# Varying a minibinder against a bacterial S1 motif domain-containing protein

The target is a bacterial S1 motif domain-containing protein.

Target sequence: MKQCQPNPWQEFSANHNKNDRISGKIKSITDFGVFVGLEGSIDGLIHLSDLSWSRPGEEAVRDYKKGDDVEAIILAIDPERERISLGIKQIEGDPFSVYVGENGKGSIVKGTVTAVEAKGATIKLGDDIEGYLRASELGRERIEDARTVLNEGDTIEAKITTIDRKNRKISLSVKAKDMAEESEAVQEYSRKSAPAGGSTLGSKLKEKLDAQGDPE

Starting binder sequence: SFERERKLAMLEKVRVEVMAILEKLKADPGIDPKETRRQVAELFRQVGVDQLYIDMGFAFIDYLDKGGTVEELIEAAKEIFERMFKEIRQ

The predicted pose of the binder on its target:
Amino acid sequence: MKQCQPNPWQEFSANHNKNDRISGKIKSITDFGVFVGLEGSIDGLIHLSDLSWSRPGEEAVRDYKKGDDVEAIILAIDPERERISLGIKQIEGDPFSVYVGENGKGSIVKGTVTAVEAKGATIKLGDDIEGYLRASELGRERIEDARTVLNEGDTIEAKITTIDRKNRKISLSVKAKDMAEESEAVQEYSRKSAPAGGSTLGSKLKEKLDAQGDPE
Amino acid sequence: SFERERKLAMLEKVRVEVMAILEKLKADPGIDPKETRRQVAELFRQVGVDQLYIDMGFAFIDYLDKGGTVEELIEAAKEIFERMFKEIRQ
């Protein structure tokens, strides 16, 4: 039985704590994650899910190879088993969580159309942040093909209607945004004048739709 | 609590599947142990208990990279699950 003398693990655990940033060298890449050699012949494992906030670990792991130098955050230290859990993504905050913390359900946001299909469009809201805008949410009128209204590169404003944190999905609606703006405009006009005209925002969307012509 | 009972049931299901996969690895030398590792890793990701996942990852390192035996891998898996069940029941 070995006696109580300083060993590499005891020195490591005395000098390091959870949430410390640490450097190491990749020893192997496995289906469990990235096996990293740390100081003092101490080993750590980076869980696949701790490689990237935005990409699946099975994809993100391909960015790494044996022998690479990496930085990571110590996520857990298990002194009984002399095991260390590490994470690379924890060096920076989760961009999805930051975005939805600043832009919750009901927020009006701007984004750029990156892909359009008949049933809807993918909208870039920020770095690694995407939303989806269904064709049925483009306006009050029945729009069966989003490609008749949207083009790639278009800038749009829409209301966030649903945030699914587990699947990292944001649902958008131009219709819901237009209804909120129309309700506000009607309230303002009602306070100051009797006769009121129609919504200007609805007219702009309808004009674009009419110009493209969709008899269905 | 209801949440503790659900976690224990999930862990028991994963344990049964993992042990079955490891016993097949022991019994059939034609099985690719890296495919076994892939299957076990997927099951452990479903549990969502980070320490259990990390411990199992190290057990596979001992087996595949450090010359361990499949019997040692199986015993490590048993100990990992027993420890986690004990902690959750407290």

All structures and binding outcomes here are computer predictions, not measurements.

## A41G+E42K

In the binder's second helix, Ala41 rests against target Asp31 and Phe32, while Glu42 has no lasting contact. If I introduce A41G+E42K, does predicted binding go down?

Result: Yes, it drops sharply, and no reliable bound arrangement emerges. Glycine may cost both packing and helix stability, but the pair does not isolate either substitution.

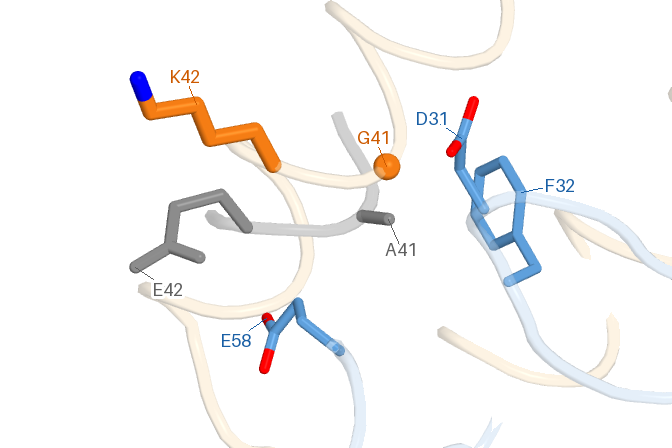
A41G+E42K near target Asp31, Phe32 and Glu58, with old side chains gray, new ones orange and target residues blue. These views use one predicted model apiece and draw its polar contacts as dashes; the description keeps to bonds found in a majority of the models.

## A41L+R45L

One turn beyond Ala41, binder Arg45 hydrogen-bonds to the target's Asp31 backbone and forms a salt bridge with its Glu58. Is it true that A41L+R45L would leave binding unaffected?

Result: No, predicted binding would fall steeply. The binder's placement becomes uncertain. Leucine may crowd position 41, and it cannot replace arginine's polar bonds.

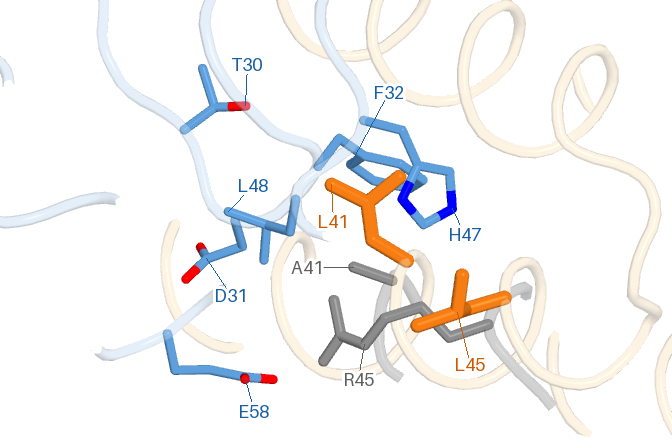
A41L+R45L laid onto the starting pose, near target Asp31, Phe32 and Glu58.

## R45Y+Y53N

Binder Tyr53, in the third helix, touches target Phe32 and His47 and hydrogen-bonds to the Phe32 backbone. With Arg45 also replaced, does the R45Y+Y53N variant hold on more tightly?

Result: Seemingly not; its predicted grip loosens greatly. No dependable complex is modelled, though losing the Arg45 salt bridge could contribute.

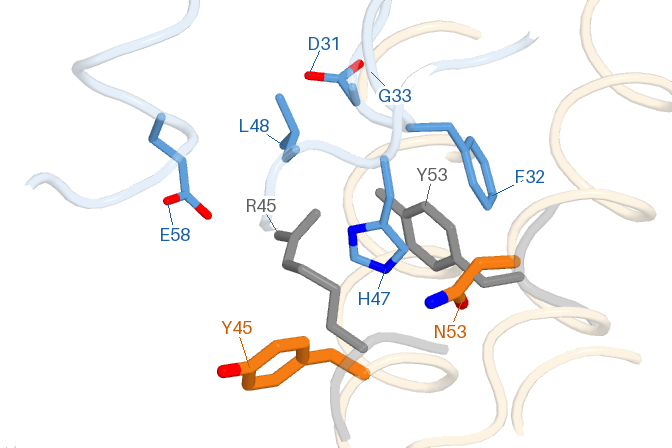
R45Y+Y53N laid onto the starting pose, near target Phe32, His47 and Glu58.

## Q51W+F58Q

In the binder's third helix, Gln51 grazes target Ala76, while Phe58 lies against target Phe35, Asp43, Gly44, Leu45 and Arg83. After Q51W+F58Q, does the binder bind more or less avidly?

Result: Far less avidly, the prediction suggests. The bound geometry is unresolved, but polar glutamine plausibly covers this partly hydrophobic strand surface poorly.

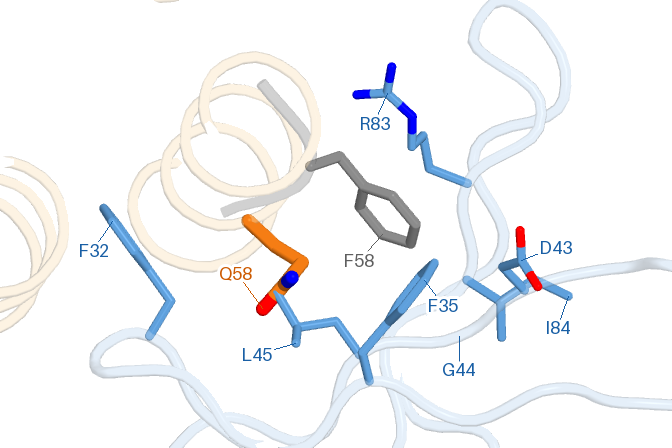
F58Q laid onto the starting pose, near target Phe35, Leu45 and Arg83.

## K34H+D50P

Binder Lys34, in the second helix, brushes target Asp31, and Asp50, in the third, brushes target His47. How would you rate K34H+D50P as a modification to binding?

Result: Very harmful, most likely, with no convincing complex predicted. Such light contacts explain little, although proline might distort the helix.

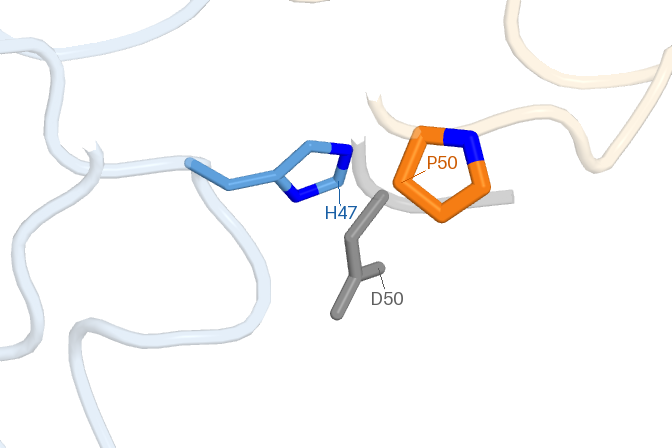
D50P beside target His47.

## F44T

Binder Phe44, in the second helix, only skims target Phe32. Does F44T weaken or strengthen binding?

Result: It greatly weakens predicted binding, so the starting design remains the current lead. The variant finds no clear placement. Its slight target contact does not explain this; perhaps the ring supports the binder's own packing.

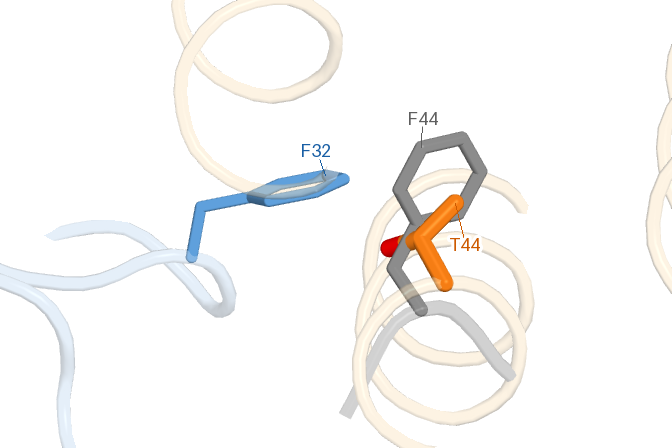
F44T laid onto the starting pose, near target Phe32.

## Y53E

Binder Tyr53, which meets target Phe32 and His47, now changes alone. So if I introduce Y53E, does predicted binding go down?

Result: No, it goes up, and this variant becomes the current lead. Glu53 gives up Phe32 but touches and hydrogen-bonds to His47, while binder Asp50 gains a hydrogen bond to target Ser49. These bonds seem to outweigh lost packing against target Phe35 and Leu45.

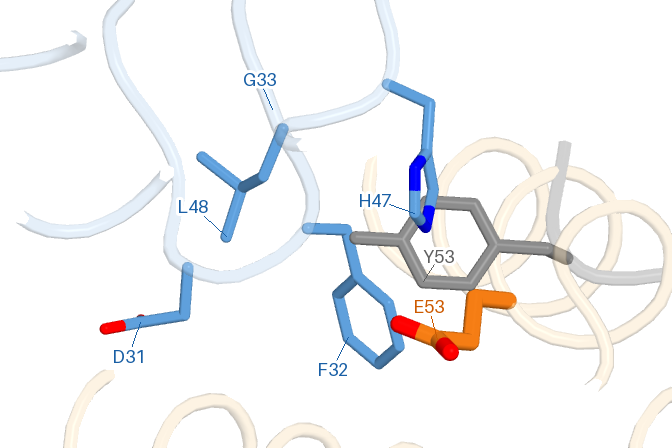
Y53E near target Phe32 and His47.

## F44T+I61E

Binder Ile61, in the third helix, leans on target Phe35, and Phe44 still skims target Phe32. Is it true that F44T+I61E would leave binding unaffected?

Result: No, predicted binding would rise greatly, and both substitutions join the current lead. Glu61 keeps Phe35 and hydrogen-bonds to target Ser28, while Thr44 stays marginal. Binder Asp65 gains a salt bridge to target Lys27, and binder Ile54 and Phe58 regain their lost packing. Since F44T alone hurts the starting design, I61E is the likelier contributor, but neither is isolated in this background.

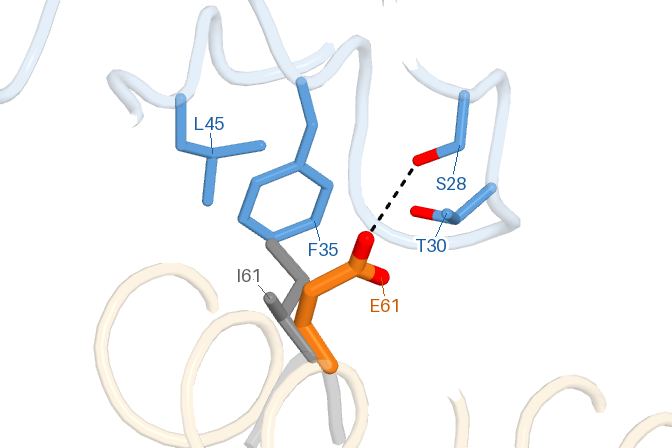
I61E near target Ser28 and Phe35.

## D50E+F58W

Binder Asp50 now touches target His47 and bonds to Ser49, while binder Phe58 covers the patch around target Phe35 and Leu45. Does the D50E+F58W variant hold on more tightly?

Result: Seemingly not; its predicted grip stays similar, and the current lead stands. Trp58 covers much the same patch. Glu50 loses the Ser49 bond and nears the target's own negatively charged Asp50, so gains and losses may cancel.

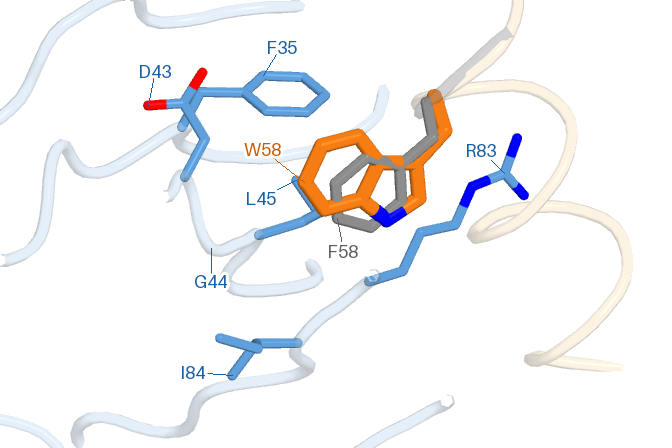
F58W near target Phe35, Asp43, Leu45 and Arg83.

## E53S+G57N

Binder Glu53 bonds to target His47, and Gly57, one turn along, lightly meets target Phe32 and Phe35. After E53S+G57N, is binding more or less avid?

Result: Far less avid, by prediction, with no trustworthy bound structure. Serine may be too short to reach His47, and asparagine may not fit where glycine does.

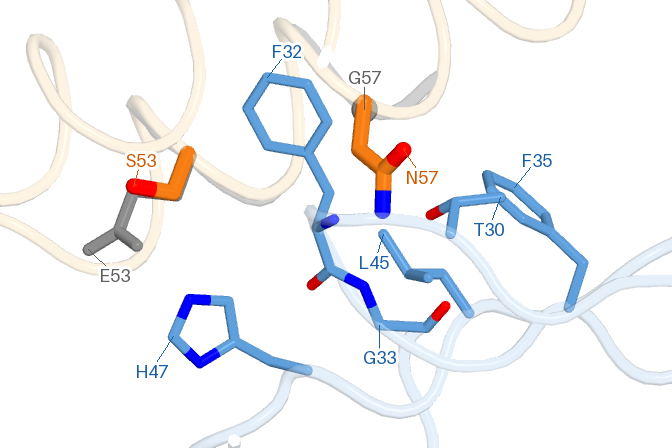
E53S+G57N laid onto the current lead's pose, near target Phe32, Phe35 and His47.

## E42K

Binder Glu42, in the second helix, has no steady partner on the target. How would you rate E42K by itself?

Result: Neutral, most likely; predicted binding is about the same, and it is not kept. Lys42 finds no partner either. This points toward A41G as the trouble in the earlier pair, although the backgrounds differ.

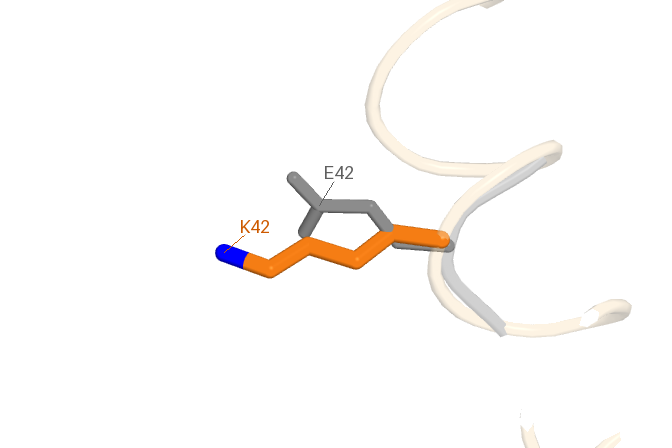
E42K, with no target residue close enough to draw.

## R45K

Binder Arg45 still engages target Glu58 and the Asp31 backbone. Does R45K weaken or strengthen binding?

Result: Neither; predicted binding is steady, and the current lead keeps arginine. Lys45 retains the salt bridge without the backbone bond, suggesting that charge matters more here.

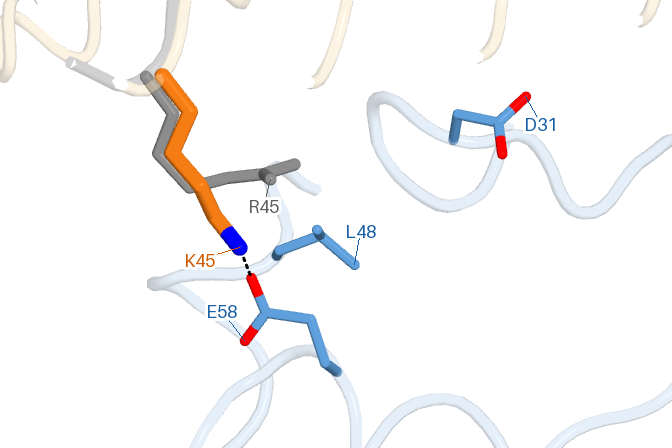
R45K near target Asp31 and Glu58.

## R37H

Binder Arg37, in the second helix, lies along target Thr30 and Phe32 and forms a salt bridge with Asp31. If I introduce R37H, does predicted binding go down?

Result: Yes, it drops a long way. His37 touches all three residues, but a hydrogen bond replaces the salt bridge. Mostly uncharged histidine probably makes a poorer partner for aspartate.

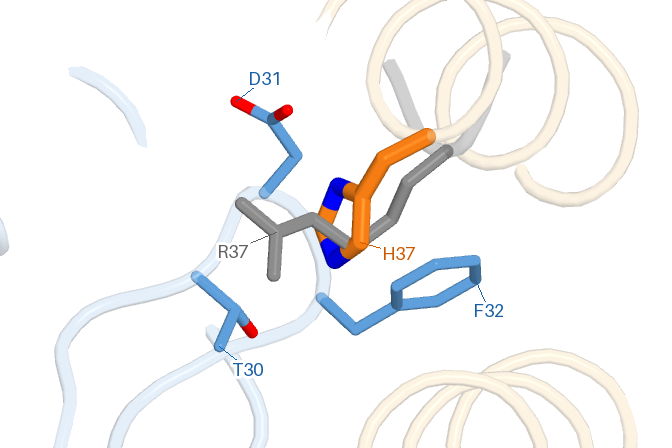
R37H near target Thr30, Asp31 and Phe32.

## K34Y+E61H

Binder Lys34 grazes target Asp31, while Glu61 contacts target Ser28 and Phe35. Is it true that K34Y+E61H would leave binding unaffected?

Result: No, predicted binding would rise, making this the current lead. Tyr34 remains peripheral. His61 stays against Phe35 and hydrogen-bonds to target Asp43 instead of Ser28. Binder Asp55 gains a salt bridge to target Arg81, while the bridge to target Lys27 disappears. Histidine's polar ring may suit its aromatic and acidic neighbors, though either substitution could contribute.

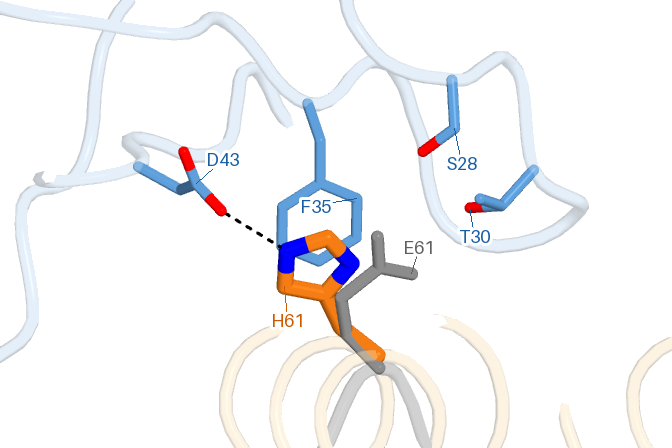
E61H near target Ser28, Phe35 and Asp43.

## R37K+A41V

Binder Arg37 and Ala41 both meet the target loop at Asp31 and Phe32. Does the R37K+A41V variant hold on more tightly?

Result: Seemingly not; its predicted grip is far looser, and its position is uncertain. Lysine preserves the charge, so its shorter reach or valine's branched bulk may be responsible.

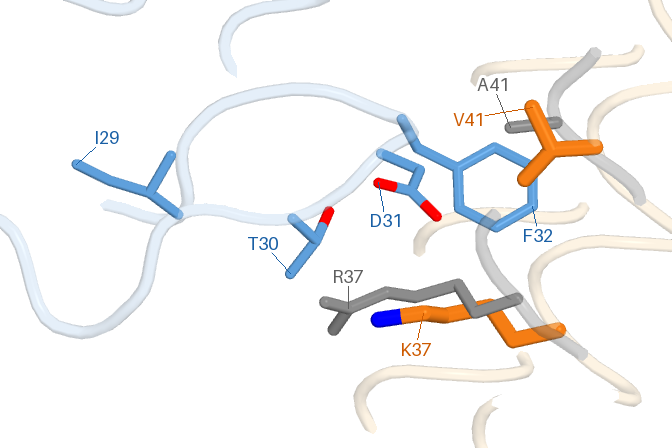
R37K+A41V near target Thr30, Asp31 and Phe32.

## R37N+R83E

Binder Arg37 pairs with target Asp31. The binder's Arg83, in its fourth helix, sits near like charges on the target's Arg81 and Arg83. After R37N+R83E, is binding more or less avid?

Result: Much less avid, the prediction suggests. Asn37 touches only target Phe32, and Glu83 finds no steady partner. Losing the Asp31 salt bridge probably outweighs any relief from repulsion.

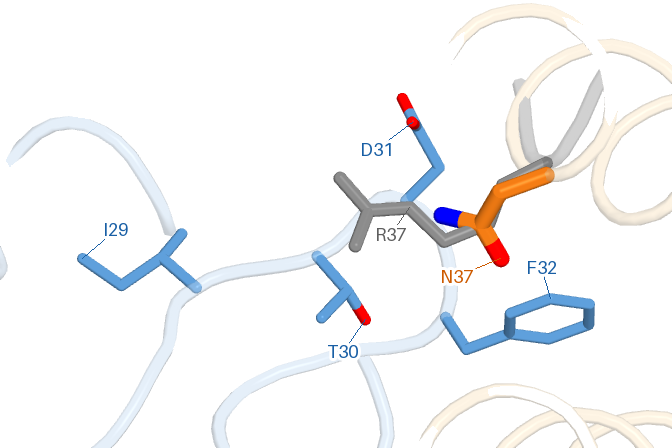
R37N near target Thr30, Asp31 and Phe32.

## K34Y+F44T+Y53E+I61H

The best design overall carries these substitutions relative to the start. It ranks far higher in predicted binding, and its interface is modelled with confidence.

Final binder sequence: SFERERKLAMLEKVRVEVMAILEKLKADPGIDPYETRRQVAELTRQVGVDQLEIDMGFAFHDYLDKGGTVEELIEAAKEIFERMFKEIRQ

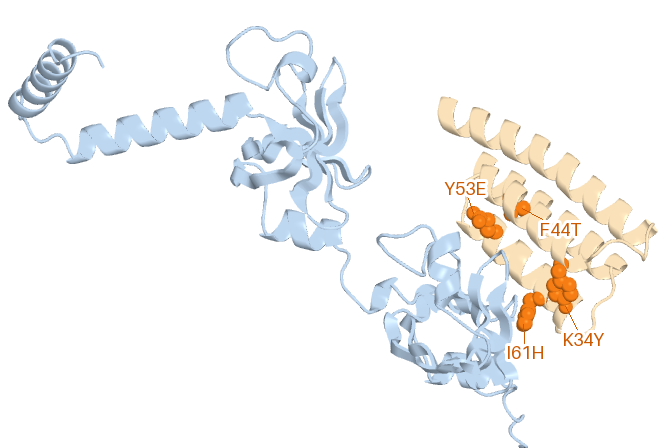
The final complex, with the target pale blue, the binder pale orange and side chains that differ from the start as orange spheres.

What does this target want? Around its Asp31 and Phe32 loop, the predictions favor a long, positive arginine at binder position 37 and a small alanine at 41. Either arginine or lysine at 45 serves target Glu58.

Along the binder's third helix, they favor Asp50 and Glu53 as hydrogen-bond partners for target Ser49 and His47, and an aromatic ring at 58 over target Phe35 and Leu45. Position 61 appears to suit a side chain that both rests on Phe35 and makes a hydrogen bond, as histidine does.

The predictions argue against replacing binder Arg37. More tentatively, because these substitutions come in pairs, they discourage resizing Ala41, removing the charge at 45, proline at 50, short neutral residues at 53, added bulk at 57 and losing the ring at 58.